Biochemist: Which surface does this antibody Fv cover on its target, a YjbQ family protein from Scytonemataceae?

Target: MPIVNHFIEIETKQGINIHNITLQIQELIESTSIKNGQALVFSRHTTTALAINEYEERLLQDVKVYLHKLAPESDRYLHNDLHLRENIPPDEPMNAHSHLMAMTLSTSEVIPIVDGKLALGTYQSVLFFELDGPRKRTIFCQISGES

Starting Fv: VH: EVQLVQSGPELKKPGASVKVSCKASGYTFSNSNFNWVRQAPGQGLEWMGWIIARSALPTYADDFKGRFVFSLDTSVSTAYLQISSLKAEDTAVYYCEREGYETNWGQGTLVTVSS VL: DIQVTQSPSSLSASVGDRVTITCITSTDIELRLNWYQQKPGKVPKLLISGASKLLPGVPSRFSGSGSGTDFTLTISSLQPEDVATYYCLQYYKGQATFGQGTKVEIK

A model of the two together, with the target as the first chain:
């Protein structure tokens, strides 16, 4: 069974920003001979996340409000006690809220591939969440299946 | 080396305004947050609040909601404390303090309010 | 805001004495308490964070203990250079409050 590995690289903006990566994954599938199988999408960072949801501007604003409600930036978090942490860079950011937001979402998604296409519903998009931007981010795509 | 350099002493009349600056260097400005701390002559330390460097989102202690405003200018890596409608009771040394891997204090700014 | 009661307000002790300073908070703050030292004419210096963790370069005669609402700073053997005012700071959930301070003097 063939396995194809690929990285998607994204330069993100400050704060929370949500990227629709559905088309990029579909283009990757089309560049392979795989017709039936699965696409594994994996976020390689602790302050990013993946979710499958509707890509609609007003909903995305509601999601940002919701995430800030769950993990307010203005709270004091133990992870931000940088002087108590060992073996960290001297310029480590105070971003505990971003880690908590990432934990309430998902690190990976697995989408079936049927007849060369992501088997998504009409309103489903694969969304990549930057929670601590701006950063250069790497998303790992592993496509496996049969032609 | 991390440094926080505050503006010089201020002598003001009641009812005036003052803006204290705290210029940061030696680190990425947006990676650390700033506390403001007041110490009246012969008195203890008072936490006034803090400002999130990445979002410029301030939080004020209850006693400092109103006349006290925290702000940032990232282009010059500087945090500000503005005090309006100054009262004699505002006479104090005002410190900025950076929360980060190292804890760093500015040298303090004496604001004197007298008629 | 969370209230912090620090005691005593001042103390006088001999070199070598054990010194104990306490802070009591109005609500459970877990371990989110710092201890600062301020010598006359100087900026405050952080000694202990997270109730008990000594910062680098702080002499081992300083120790912190407690959790919840009751916290203690101990100087096991007071030295002349320890003459200062000591403050606790609670930093629970987006807010912080200093204790009133304890002035430590040598007899």
């Amino acid at each position: 069974m063939p396995i194809v590995n690929h990285f998607i690289e994204i330069e993100t903006k400050q704060g929370i920003n949500i990227h629709n990566i559905t088309l990029q994954i579909q283009e990757l599938i089309e560049s392979t001979s795989i017709k039936n199988g699965q696409a594994l999408v994996f976020s390689r960072h602790t302050t990013t996340a993946l979710a499958i949801n509707e890509y609609e501007e007003r909903l995305l604003q509601d999601v940002k409000v919701y995430l800030h409600k769950l993990a307010p930036e203005s709270d004091r978090y133990l992870h931000n006690d940088l002087h108590l942490r060992e073996n960290i860079p001297p310029d480590e950011p105070m971003n505990a809220h971003s880690h908590l937001m990432a934990m309430t979402l998902s690190t990976s998604e697995v989408i079936p591939i049927v007849d060369g296409k992501l088997a998504l519903g009409t309103y489903q998009s694969v969304l990549f969440f930057e929670l601590d931007g701006p950063r250069k981010r790497t998303i790992f795509c592993q496509i496996s299946g049969e032609s | 080396e991390v440094q926080l350099v505050q503006s010089g002493p201020e002598l003001k009349k009641p009812g005036a305004s003052v803006k204290v600056s705290c210029k940061a260097s030696g680190y990425t400005f947006s990676n650390s947050n700033f506390n403001w701390v007041r110490q009246a002559p012969g008195q203890g330390l008072e936490w006034m609040g803090w400002i999130i460097a990445r979002s410029a989102l301030p939080t004020y202690a209850d006693d400092f909601k109103g006349r006290f405003v925290f702000s940032l200018d990232t282009s010059v890596s500087t945090a500000y404390l503005q005090i309006s409608s100054l009262k004699a009771e505002d006479t104090a040394v005002y410190y900025c303090e950076r929360e980060g891997y190292e804890t760093n204090w500015g040298q303090g700014t004496l604001v004197t309010v007298s008629s | 805001d969370i209230q912090v009661t620090q005691s005593p307000s001042s103390l006088s002790a001999s070199v070598g004495d054990r010194v104990t300073i306490t802070c009591i908070t109005s609500t459970d703050i877990e371990l989110r308490l710092n201890w600062y030292q301020q010598k006359p004419g100087k900026v405050p210096k952080l000694l202990i964070s997270g109730a008990s963790k000594l910062l680098p370069g702080v002499p081992s005669r300083f120790s912190g203990s407690g959790s919840g609402t009751d916290f203690t700073l101990t100087i096991s053997s007071l030295q002349p250079e320890d003459v200062a005012t000591y403050y606790c700071l609670q930093y629970y959930k987006g807010q912080a409050t200093f204790g009133q301070g304890t002035k430590v003097e040598i007899k």

Structural biologist: Mostly the loops and short helical stretch from E73 to M94, plus Q14, D132 and G133. Numbering is sequential along each chain; antibody residues carry VH or VL, and the rest are the target's. All structures and binding outcomes here are computed, not measured.

Biochemist: The starting Fv is our template, the best design so far. VL R32 hydrogen-bonds to the R76 backbone and lies against L78, while VL K53 rests on L84. Good or bad for binding: VL R32S + VL K53R?

Structural biologist: Bad, by prediction. The complex cannot be modelled reliably. Serine may be too short to replace arginine, but either mutation could be responsible.

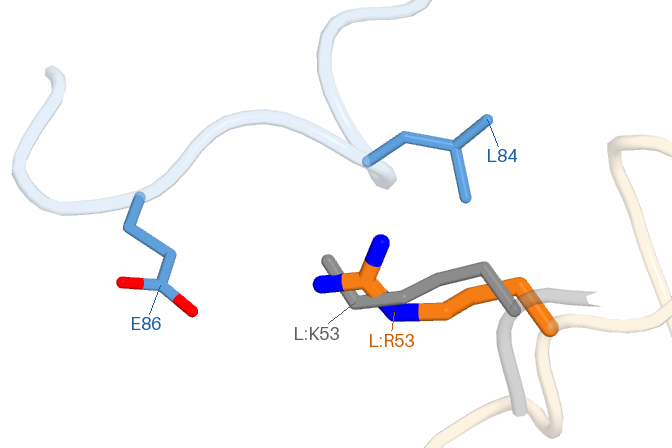
VL K53R beside L84 and E86, with the old side chain gray, the new one orange and target residues blue. Each close-up shows one of several predicted models, with close polar atoms joined by dashes; a bond that most other predictions lack is treated as absent in the text.

Biochemist: VH S55 hydrogen-bonds to E73. Does binding get worse or better with VH S55I?

Structural biologist: Worse, most likely, and the Fv's placement becomes uncertain. Isoleucine has no hydroxyl to offer the carboxylate, which may explain it.

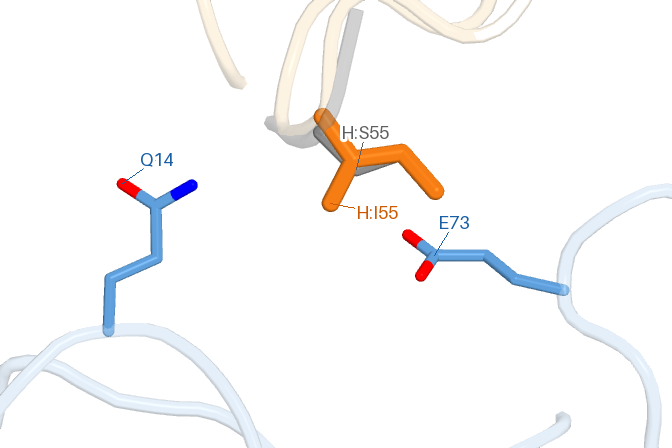
VH S55I with Q14 and E73.

Biochemist: VL L55 only grazes H83. Would VL L55R bind better or worse than the template?

Structural biologist: Neither; it is predicted to be about the same. The arginine leans on H83 and hydrogen-bonds to its backbone, and VL R32 gains a salt bridge with D81. Those additions bring no clear benefit, so the template stays.

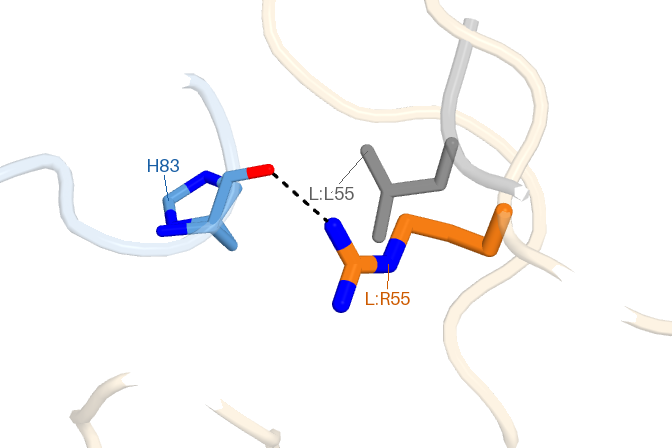
VL L55R next to H83.

Biochemist: VH T103 brushes H83, while framework residue VL S49 hydrogen-bonds to it and sits against both H83 and L84. Would I regret ordering VH T103N + VL S49R?

Structural biologist: Probably; predicted binding gets worse, and no dependable arrangement emerges. Arginine might crowd a spot that fits serine, though the two mutations aren't separated.

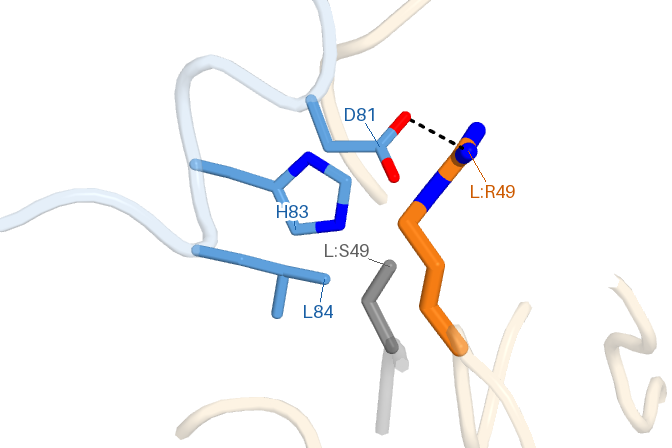
VL S49R with D81, H83 and L84.

Biochemist: VL G94 makes only glancing contact with S74, D75 and R76. Is VL G94S good or bad for binding?

Structural biologist: Good, the prediction says. Serine settles against S74, and the backbones of VL K93 and VL Q95 now hydrogen-bond to R76. Replacing a flexible glycine may steady the loop in a shape that suits R76. This becomes the template.

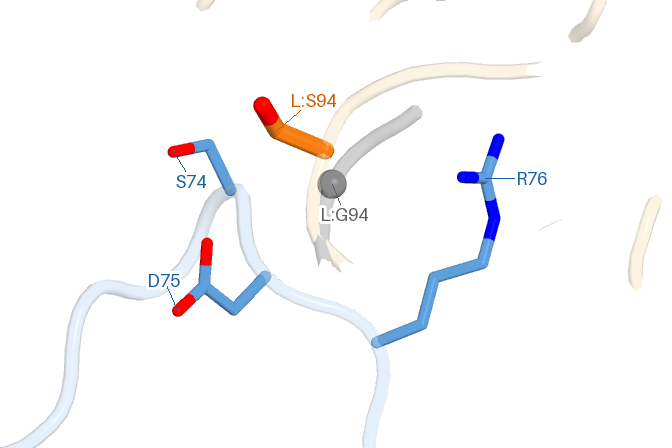
VL G94S alongside S74, D75 and R76.

Biochemist: VH T28 hydrogen-bonds to D91 through both side chain and backbone. Does VH T28L make binding worse or better?

Structural biologist: Most likely neither. Leucine finds no lasting contact, so those bonds seem dispensable, perhaps because water serves D91 equally well. The template keeps threonine.

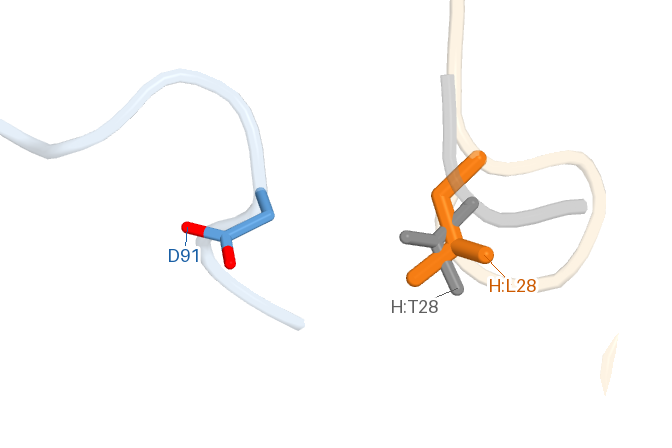
VH T28L near D91.

Biochemist: VH Y101 lies against L82, I88 and P90. Would VH Y101R bind better or worse than the template?

Structural biologist: Better, as modelled. Arginine keeps the I88 contact and hydrogen-bonds to the backbones of I88 and P89. Its long stem probably supplies nonpolar contact while its tip reaches the loop's carbonyls. It joins the template.

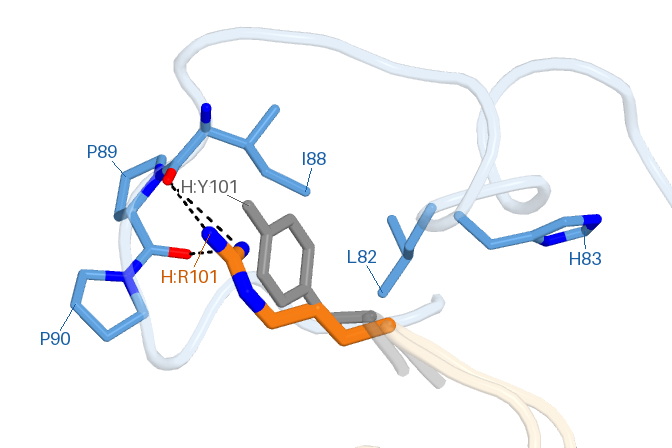
VH Y101R among L82, H83, I88, P89 and P90.

Biochemist: VL Q95 holds R76 through a backbone hydrogen bond. Is VL Q95D something I'd regret ordering?

Structural biologist: Not really; predicted binding is unchanged. The bond survives, since it uses the main chain, and VH E99 moves against R76, but the added negative charge forms no salt bridge. Glutamine stays for this round.

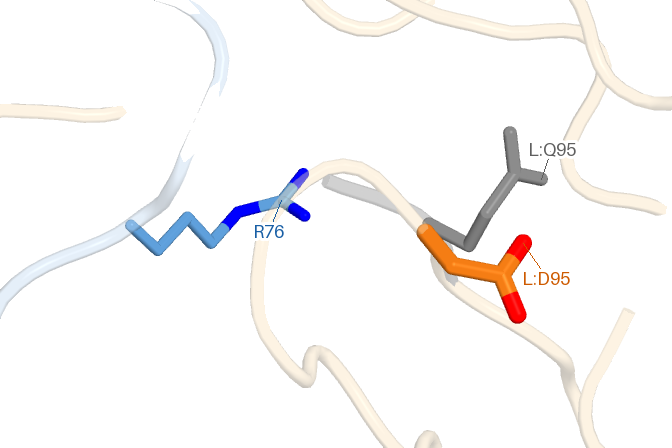
VL Q95D beside R76.

Biochemist: VH T103 now has no persistent contact, and VL Q95 still has its backbone bond to R76. Good or bad: VH T103I + VL Q95T?

Structural biologist: Good for predicted binding. Isoleucine rests on H83, and threonine preserves the R76 bond. VH G100 also gains a backbone-to-backbone hydrogen bond with H83, and VH E99 presses against R76. A nonpolar side chain on the histidine is a plausible reason, but neither mutation is tested alone. Both enter the template.

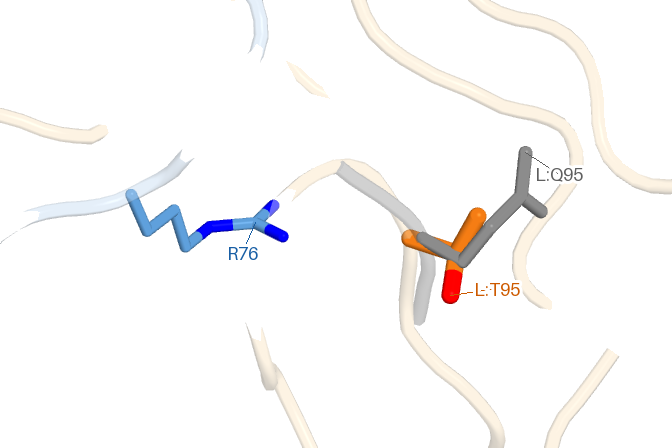
VL Q95T beside R76.

Biochemist: Given that backbone bond between VH G100 and H83, does binding get worse or better with VH G100E?

Structural biologist: Far worse, most likely. Glutamate touches M94, but the H83 bond disappears. So do the hydrogen bonds from VH N31 to the D91 backbone and from VH N35 to R76, along with the packing of VH E99 on R76. The loop may need glycine's small size or flexibility, and another acid may be unwelcome near this acidic surface. Glycine stays.

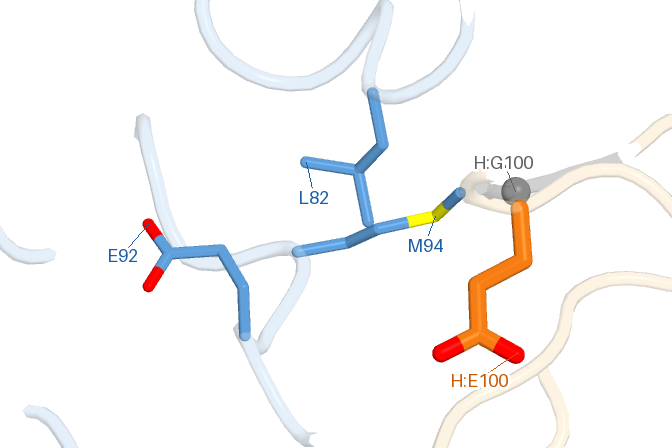
VH G100E with L82, E92 and M94.

Biochemist: VH T59 skims S74. VL K93 lies against D75, and its backbone hydrogen-bonds to R76. Would VH T59H + VL K93Y bind better or worse than the template?

Structural biologist: Worse, according to the prediction. Histidine makes no stable contact, while tyrosine keeps the lysine's contacts. VH W50 replaces VL S94 against S74, and VH E99 ends up near the like-charged D81. That repulsion, or losing a positive charge beside D75, could contribute, but I can't single out either mutation.

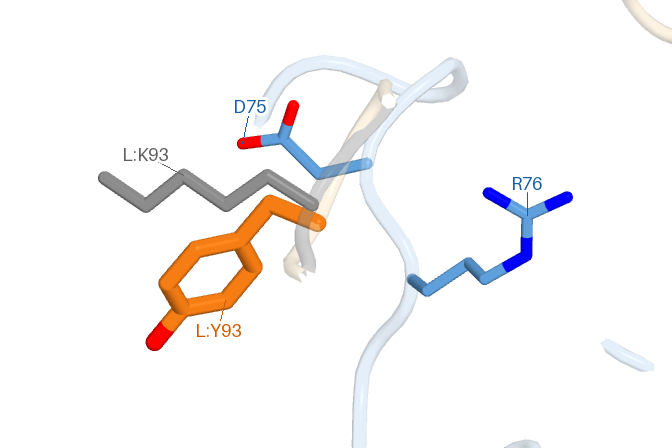
VL K93Y with D75 and R76.

Biochemist: Neither VH P58 nor VL E30 consistently touches the target. Would I regret VH P58I + VL E30L?

Structural biologist: Probably; binding is expected to weaken. Neither replacement engages the target. VH L57 gains contact with E73 and VH R101 with P90, but R76 loses its VH N35 bond and VH E99 packing, and VL S94 leaves S74. The effect looks indirect, possibly through altered loop shapes.

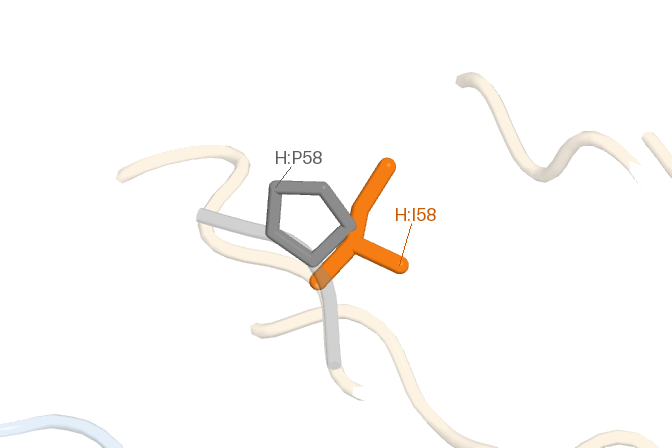
VH P58I, with no target residue near enough to show.

Biochemist: VH R101 touches I88 and hydrogen-bonds to the I88 and P89 backbones. Is VH R101L good or bad for binding?

Structural biologist: Bad, in the model. Leucine still touches I88 but cannot make those bonds, and VH E99 no longer packs against R76. As with tyrosine, nonpolar contact alone seems to fall short, so arginine remains.

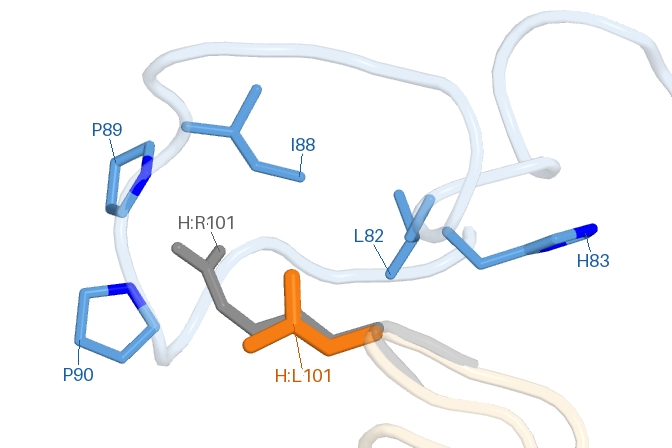
VH R101L among L82, H83, I88, P89 and P90.

Biochemist: VH A53 has no regular partner on the target. Does VH A53V make binding worse or better?

Structural biologist: Most likely neither. Valine finds no partner either, and one VL K93 backbone bond to R76 drops out at no evident cost. The template is unchanged.

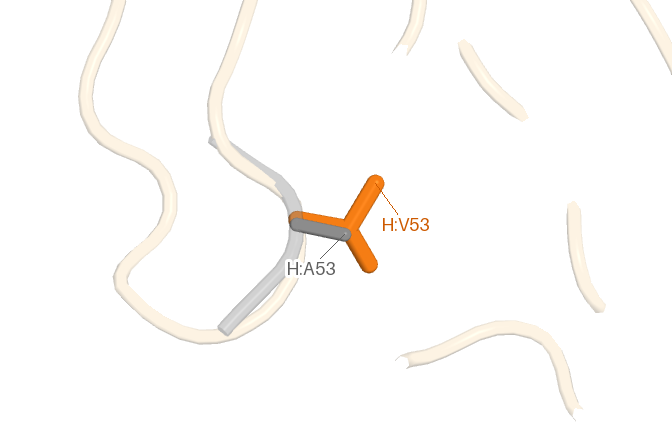
VH A53V, with no target residue within drawing range.

Biochemist: VH R101 still grips I88 and P89, while VL R32 now lies along Y77 and L78 and salt-bridges to D81. Would VH R101N + VL R32Y bind better or worse than the template?

Structural biologist: Worse, as computed. Asparagine merely brushes L82 and H83, apparently too short for the backbone bonds. Tyrosine covers R76, Y77 and L78 and hydrogen-bonds to the L78 backbone, but cannot form the salt bridge. D81 gains a bond from VL Y91 yet also has VH E99 nearby, and R76 loses some contacts. Removing either arginine could account for the decline.

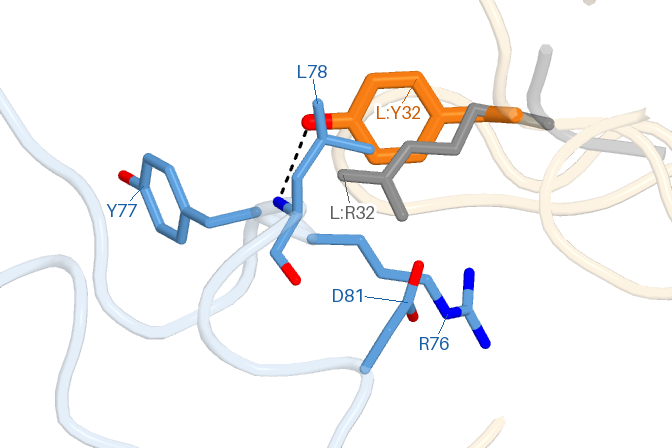
VL R32Y with R76, Y77, L78 and D81.

Biochemist: VH S30 has no sustained target contact. Would I regret ordering VH S30T?

Structural biologist: Not really; predicted binding holds level. Threonine doesn't engage the target either, so its extra methyl probably has little to do. Serine stays.

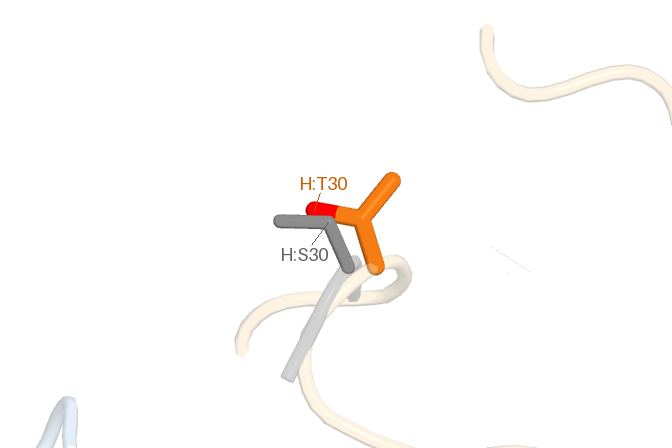
VH S30T, with no target residue close enough to appear.

Biochemist: Which design comes out best overall?

Structural biologist: The one carrying VH Y101R + VH T103I + VL G94S + VL Q95T. It is predicted to bind far better than the start, with a confidently modelled interface.

Final Fv: VH: EVQLVQSGPELKKPGASVKVSCKASGYTFSNSNFNWVRQAPGQGLEWMGWIIARSALPTYADDFKGRFVFSLDTSVSTAYLQISSLKAEDTAVYYCEREGREINWGQGTLVTVSS VL: DIQVTQSPSSLSASVGDRVTITCITSTDIELRLNWYQQKPGKVPKLLISGASKLLPGVPSRFSGSGSGTDFTLTISSLQPEDVATYYCLQYYKSTATFGQGTKVEIK

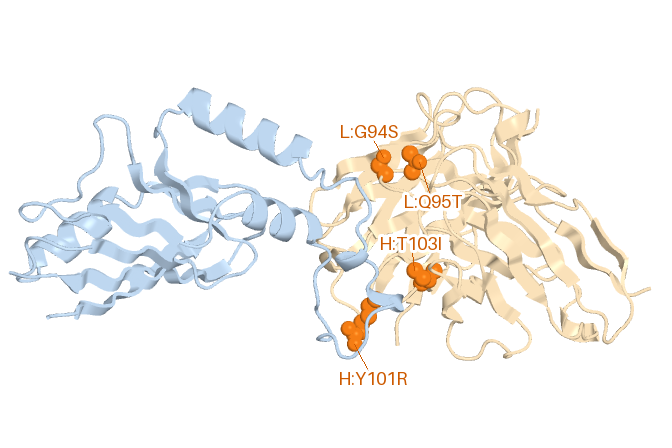
The whole final complex, with the target pale blue, the Fv pale orange and side chains that differ from the start as orange spheres.

Biochemist: So what does this target want from a binder?

Structural biologist: The predictions favor surrounding R76, with a salt bridge from VH E99, a hydrogen bond from VH N35, aromatic contact from VH W50 and VL Y91, and backbone bonds from VL K93 and VL T95. Serine is preferred over glycine at VL 94.

Around H83 and L84, they favor glycine at VH 100 and keeping the small, polar VL S49. Isoleucine at VH 103 fits there too, though its benefit is seen only together with VL Q95T. The I88 and P89 backbones suit a long hydrogen-bond donor, arginine, at VH 101. The target's acids pair with VH S55 at E73, VL R32 at D81 and VH R54 at D132, although that last position is never varied.

The predictions argue against glutamate at VH 100, nonpolar replacements at VH 55 or VH 101 and, less certainly, removing VL R32. Even mutations away from the contact surface deserve caution, because they may loosen the hold on R76.